The target is small ribosomal subunit protein uS4 from Methanocorpusculum labreanum.

Target sequence: MGYPGKNTKQYSSPKRRFEKSRIESERVLAITYGLRNKREIWRATEVLRKHRSGAREVLAMTSSIGEAPKTIARRDELVGTLQRYGLLGPDAAMDNILSLKVEDILERRLQTIVYRKGLARSPKQARQLITHGHIAINGQRVSVPSYMVSIAEEAGIMYYATSSLGDEANGERQRIMNQRA

Starting minibinder: MDEEIKEFVKFQLKDMLGKKYSDETINEIYNRTLEELEKSDKEEFSKEDVLDVIEKVYKEWLKEQNQ

Structure prediction before any mutation:
């Protein structure tokens, strides 16, 4: 029996729908990481899928032809790339790739790292600082919040040379320092 | 079919193929992807499941173009 208003939640779900997972809640992730919309999460999901797909391919090759030179080369390329971007530790195995989550991808965004390093009060401010040219990697201005930061680049993330935020006397710089202290 | 799946498929195809193919071609692959999802025994999909279907459909479409 379907009365209007009483059965809105009990309308037949579309036959084809996405799984509802607390970990994959796009609303929570967007708030946590200061993202503009769910499509930024969708891009991270595609990146994750590509890495996981690569890992499954290597495992299948290992099962089929063993640790032939080709299999080892594909494995080393995949692992090396993920280690370079901080998604795997130096001792990680292929199974660790299969355990990656979309959050791990989001943690490697320049936006996230700027916030984690204390250069911004929030992930949303980090996005603003990046898009307005206040952030540099090794002296070069980077204005793309979704830029994937390598491990080698992390130490080089700082305020751009002519940014007013480089001056500790700057009012906004003081607010950032006080909040992140 | 849930509108969110349709939106996701359209977005991913445009992101993946938008620089290589016309909107008309992308729409053809989109329609094939939706048809493939409708054939599935599954009612609930992860986003990875849908991305796997997209890749499958695209590879099949590519084989047709090489004949």
């Amino acid at each position: 029996m379907g009365y209007p208003g009483k059965n809105t939640k009990q309308y037949s779900s579309p036959k084809r729908r996405f799984e509802k997972s607390r970990i994959e809640s796009e609303r929570v992730l967007a708030i946590t990481y200061g993202l503009r919309n769910k499509r930024e999460i969708w891009r991270a999901t595609e990146v994750l899928r590509k890495h996981r797909s690569g890992a499954r391919e290597v495992l299948a090759m290992t099962s089929s032809i063993g640790e032939a030179p080709k299999t080892i080369a594909r494995r080393d390329e995949l692992v090396g790339t993920l280690q370079r971007y901080g998604l795997l530790g130096p001792d990680a195995a292929m199974d660790n790739i299969l355990s990656l989550k979309v959050e791990d991808i989001l943690e490697r965004r320049l936006q996230t790292i700027v916030y984690r390093k204390g250069l911004a009060r929030s992930p949303k401010q980090a996005r603003q600082l990046i898009t307005h040219g206040h952030i540099a990697i090794n002296g070069q201005r980077v204005s793309v919040p979704s830029y994937m930061v390598s491990i080698a680049e992390e130490a080089g993330i700082m305020y751009y040379a002519t940014s007013s935020l480089g001056d500790e006397a700057n009012g906004e710089r003081q607010r950032i320092m006080n909040q992140r202290a | 079919m849930d509108e969110e799946i349709k939106e996701f498929v359209k977005f991913q195809l445009k992101d993946m193929l938008g620089k290589k193919y016309s909107d008309e071609t992308i729409n053809e692959i989109y329609n094939r992807t939706l048809e493939e999802l409708e054939k599935s025994d599954k009612e609930e999909f992860s986003k990875e499941d849908v991305l796997d279907v997209i890749e499958k459909v695209y590879k099949e479409w590519l084989k047709e173009q090489n004949q």

Every structure and binding outcome here is a computed prediction, and nothing has been measured.

## Arginine at 45

What happens on changing binder loop residue phenylalanine 45 to arginine? Phe45 rests against target Arg16 and makes backbone hydrogen bonds with Arg17 and Glu19.

The mutant underperforms in silico, so the starting design remains the parent sequence, the best so far. The backbone bonds survive, but the Arg16 packing goes. Positive charge probably sits poorly beside the target's arginines.

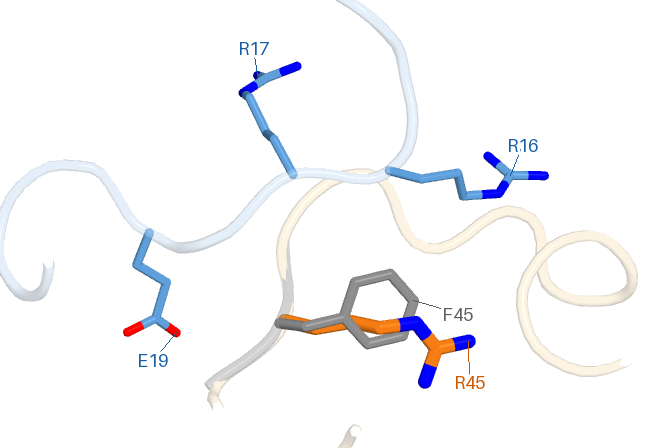
Phenylalanine 45 to arginine beside target Arg16, Arg17 and Glu19, with the old side chain gray, the new orange and the target blue. The close-ups each come from a single predicted structure, whose polar contacts are dashed; only those that persist from model to model count as bonds in the text.

## Glutamate at 8

In the binder's first helix, Phe8 touches target Phe18 and Trp42. How does phenylalanine 8 to glutamate fare?

Predicted binding is sharply reduced, and the substitution is dropped. No reliable pose emerges, plausibly because a carboxylate is a poor partner for this aromatic patch.

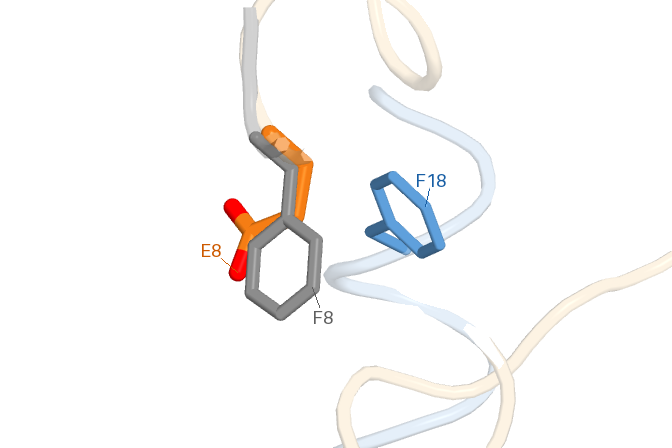
Phenylalanine 8 to glutamate near target Phe18, with the parent binder overlaid on the new pose.

## Methionine at 48

What about glutamate 48 to methionine, in the binder's third helix? Glu48 lies against target Arg49 and forms salt bridges with Arg52 and Arg56.

This mutant comes out ahead in the prediction and becomes the parent sequence. Met48 touches target Leu48 and Arg49, suggesting that nonpolar packing can make up for the lost bridges.

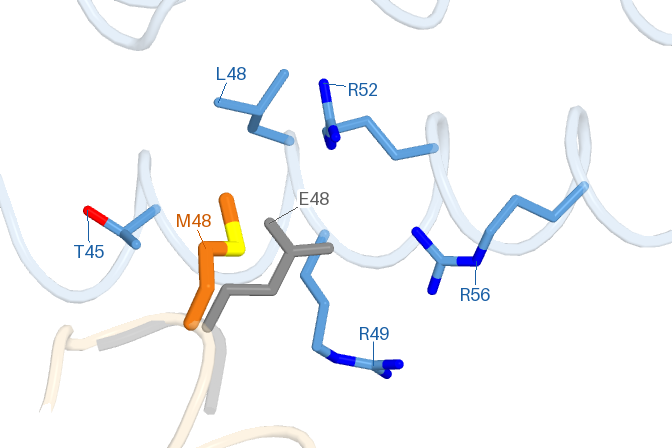
Glutamate 48 to methionine among target Leu48, Arg49, Arg52 and Arg56.

## Arginine at 44

Binder loop residue Glu44 touches target Arg17 and Glu19, pairing its charge with the former. What does glutamate 44 to arginine do?

It probably underperforms in silico and is set aside. Arg44 keeps the same neighbors, but likely turns attraction to target Arg17 into repulsion.

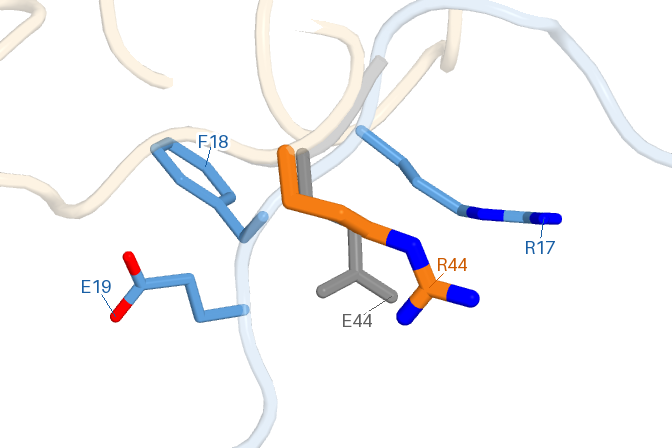
Glutamate 44 to arginine beside target Arg17, Phe18 and Glu19.

## Positions 5, 15 and 46

What if the binder takes isoleucine 5 to valine, aspartate 15 to tyrosine and serine 46 to arginine? In the first helix, Ile5 contacts target Arg16 through Phe18, and Asp15 bridges to target Arg43. Loop residue Ser46 grazes target Phe18 and Glu19.

Predicted binding is reduced, and none is kept. The binder docks differently, with Tyr15 against target Val142, Val144 and Tyr147, and Arg46 near target Lys70 and Arg74. Disrupting the original contacts may explain this, though no single substitution can be blamed.

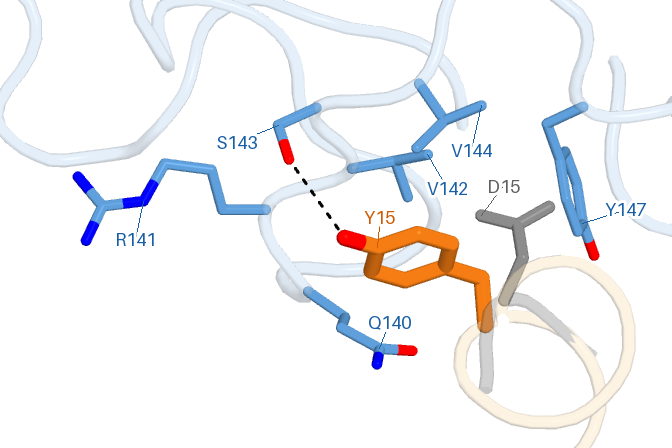
Aspartate 15 to tyrosine near target Val142, Ser143, Val144 and Tyr147, with the parent binder overlaid on the new pose.

## Positions 2 and 45

How do the binder's loops respond to aspartate 2 to glutamate with phenylalanine 45 to leucine? Asp2 touches target Pro14, Arg16 and Arg17, while Phe45 lies along target Arg16, Arg17 and Glu19.

Predicted binding is essentially unchanged, so the parent sequence stays. Binder Glu2 adds a hydrogen bond to the target's Phe18 backbone, and Leu45 preserves phenylalanine's contacts, suggesting the ring is dispensable.

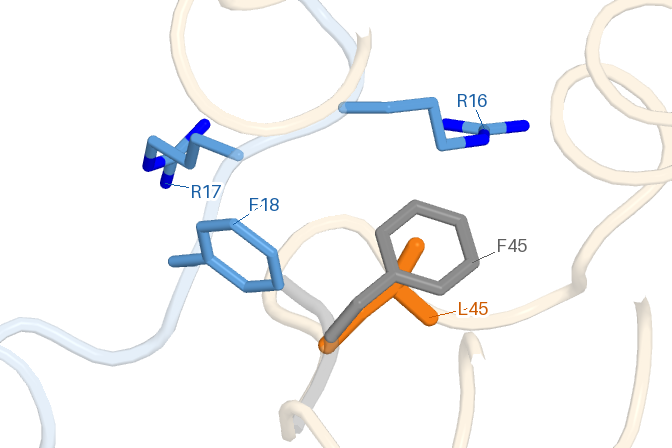
Phenylalanine 45 to leucine beside target Arg16, Arg17 and Phe18.

## Positions 5, 45 and 48

What comes of combining isoleucine 5 to threonine, phenylalanine 45 to isoleucine and methionine 48 to tryptophan? Binder Ile5 and Phe45 hold the target loop around Arg16, while Met48 meets target Leu48 and Arg49.

The mutant comes out far behind in the prediction and is discarded. It has no dependable placement, so contacts cannot tell us whether polarity, branching or bulk is responsible.

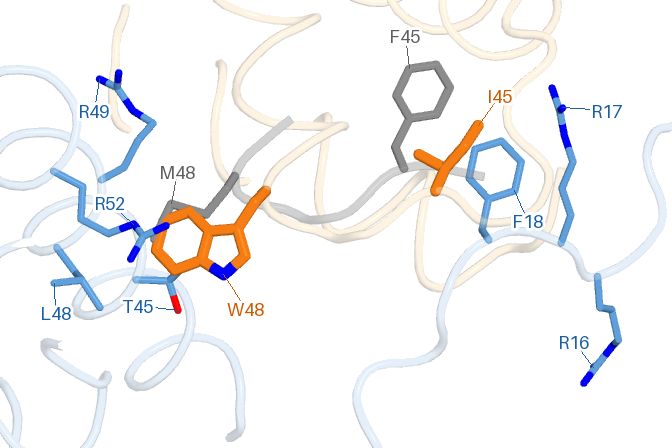
Methionine 48 to tryptophan and phenylalanine 45 to isoleucine, with target Arg16, Phe18, Leu48 and Arg49.

## Lysine at 16

Met16, in the binder's first helix, has no consistent target contact. Does methionine 16 to lysine matter?

Predicted binding is improved, and Lys16 joins the parent sequence. It forms a salt bridge with target Glu46, which apparently outweighs sitting near the target's positive Arg49.

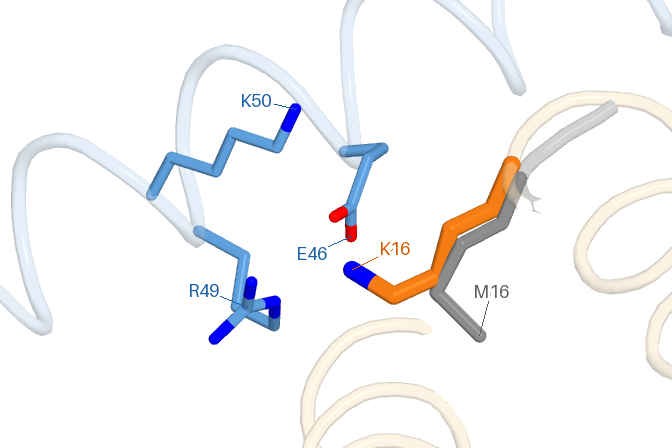
Methionine 16 to lysine near target Glu46, Arg49 and Lys50.

## Positions 12, 38 and 42

What follows from glutamine 12 to valine, glutamate 38 to aspartate and lysine 42 to glutamate? The binder's first-helix Gln12 hydrogen bonds to the target's Trp42 backbone, while second-helix Glu38 and loop residue Lys42 engage target Arg16.

The prediction is about level, and none carries forward. Binder Val12 loses steady contact, while Asp38 and Glu42 retain target Arg16, and Asp38 also bonds to target Ser13. Gains and losses may cancel.

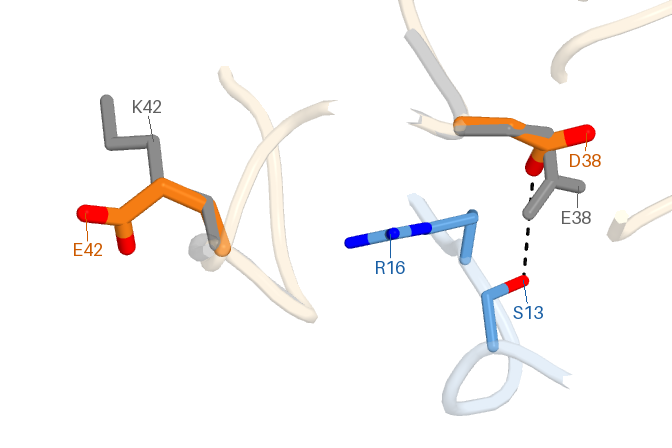
Glutamate 38 to aspartate and lysine 42 to glutamate beside target Ser13 and Arg16.

## Positions 2 and 47

How does aspartate 2 to glutamate fare alongside lysine 47 to aspartate? Binder Asp2 meets the target loop around Arg16. Third-helix Lys47 touches target Phe18 and Trp42 and pairs with Glu26.

The mutant strongly outperforms the parent sequence in silico, and both substitutions stay. Binder Asp47 and Glu4 now bridge to target Arg22, and Glu2 bonds to the target's Phe18 backbone. Engaging Arg22 plausibly outweighs repulsion from target Glu26, although neither substitution is tested alone.

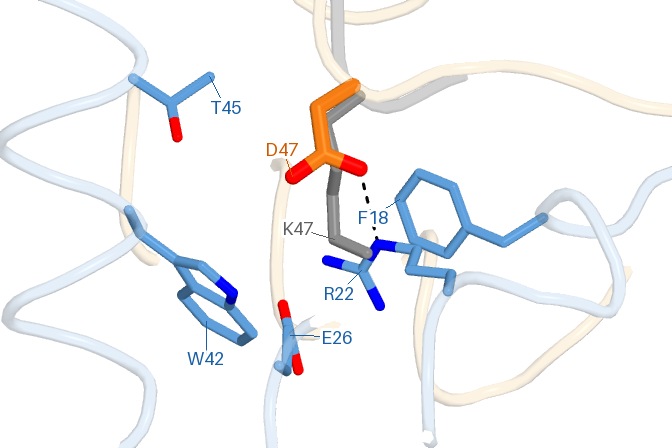
Lysine 47 to aspartate among target Phe18, Arg22, Glu26 and Trp42.

## Positions 12, 45 and 55

What about glutamine 12 to methionine, phenylalanine 45 to leucine and glutamate 55 to serine? Binder Gln12 bonds to target Trp42, Phe45 leans on target Arg16, and third-helix Glu55 bridges to target Arg49.

The combination comes out slightly ahead in the prediction and is adopted. Binder Met12 nestles against target Trp42 and Glu46, Leu45 keeps only its backbone bonds, and Ser55 hydrogen bonds to target Arg49. Extra packing along the target helix may help, but the contributions cannot be separated.

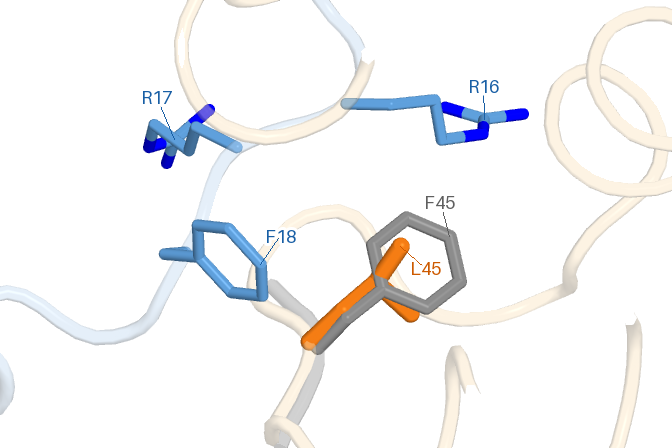
Phenylalanine 45 to leucine with target Arg16, Arg17 and Phe18.

## Tyrosine at 7

The binder's first-helix Glu7 pairs with target Arg39 and touches Trp42. What does glutamate 7 to tyrosine bring?

Predicted binding is greatly reduced, so Glu7 stays. The mutant finds no convincing pose, perhaps because a bulky neutral ring cannot replace the charge pair.

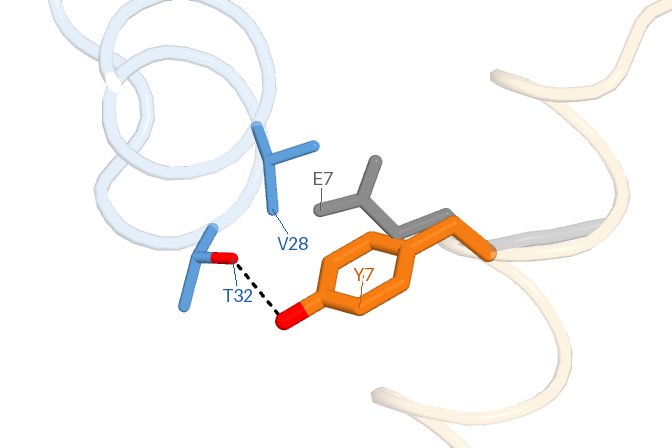
Glutamate 7 to tyrosine near target Val28 and Thr32, with the parent binder overlaid on the new pose.

## Glutamate at 48

Binder Met48 still contacts target Leu48 and Arg49. What happens on reverting methionine 48 to glutamate?

The two roughly tie in silico, and Met48 remains. Glutamate regains its bridges to target Arg52 and Arg56, so methionine's earlier advantage seems to depend on the surrounding sequence.

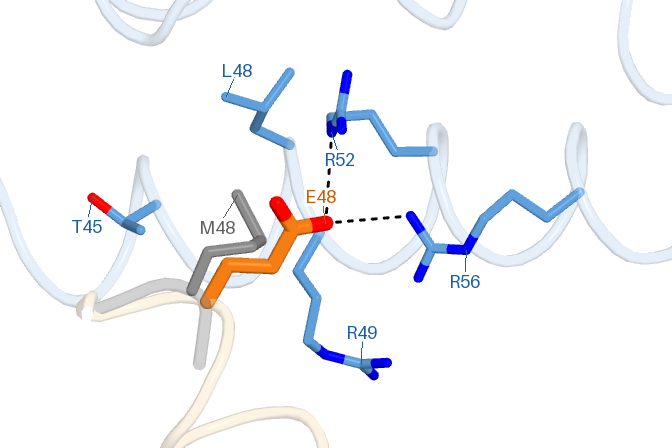
Methionine 48 to glutamate among target Leu48, Arg49, Arg52 and Arg56.

## Positions 38, 50 and 55

How do glutamate 38 to aspartate, valine 50 to isoleucine and serine 55 to glutamate combine? Binder Glu38 bonds through its backbone to target Arg16, third-helix Val50 touches target Phe18, and Ser55 bonds to target Arg49.

This mutant comes out behind in the prediction and is dropped. Those partners persist, but binder Glu55, now bridging to target Arg49, also approaches target Glu46. That repulsion, or crowding by the larger isoleucine, could be the cost.

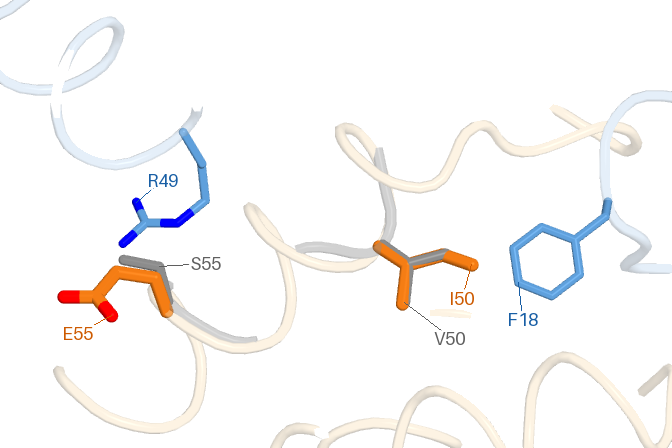
Serine 55 to glutamate and valine 50 to isoleucine with target Phe18 and Arg49.

## Aspartate at 38

What does glutamate 38 to aspartate do alone, where the binder's backbone meets target Arg16?

Predicted binding is about the same, and the parent sequence stands. The bond persists, as expected for a backbone contact. The previous mutant's setback therefore probably involves binder position 50 or 55.

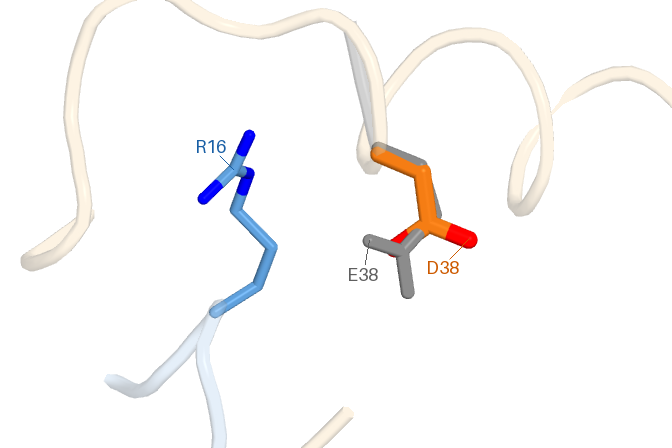
Glutamate 38 to aspartate beside target Arg16.

## What the predictions favor

The best design carries Glu2, Met12, Lys16, Leu45, Asp47, Met48 and Ser55. It far outperforms the start in silico, with a confidently modelled interface.

Final sequence: MEEEIKEFVKFMLKDKLGKKYSDETINEIYNRTLEELEKSDKEELSDMDVLDVISKVYKEWLKEQNQ

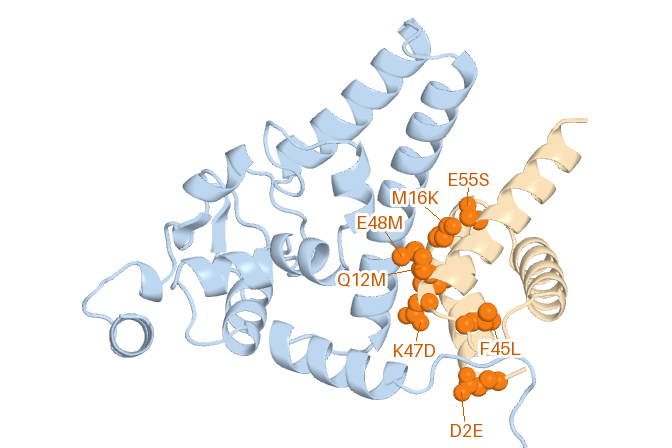
The final complex, with the target pale blue, the binder pale orange and side chains that differ from the start as orange spheres.

The predictions favor a nonpolar center, with binder Ile5, Phe8, Phe11, Met12 and Val50 covering target Phe18 and Trp42. Around it, acidic side chains at binder positions 4, 7, 15, 44 and 47 meet target arginines, while binder Lys16 pairs with target Glu46. The binder's loop bonds backbone to backbone with target Arg17 and Glu19 and accepts phenylalanine or leucine at 45. Binder position 48 takes methionine or glutamate, and 38 takes either acid.

The same predictions argue against charge at binder position 8, tyrosine at 7, and arginine at 45 or probably 44, where it faces a target loop that is already rich in positive charge.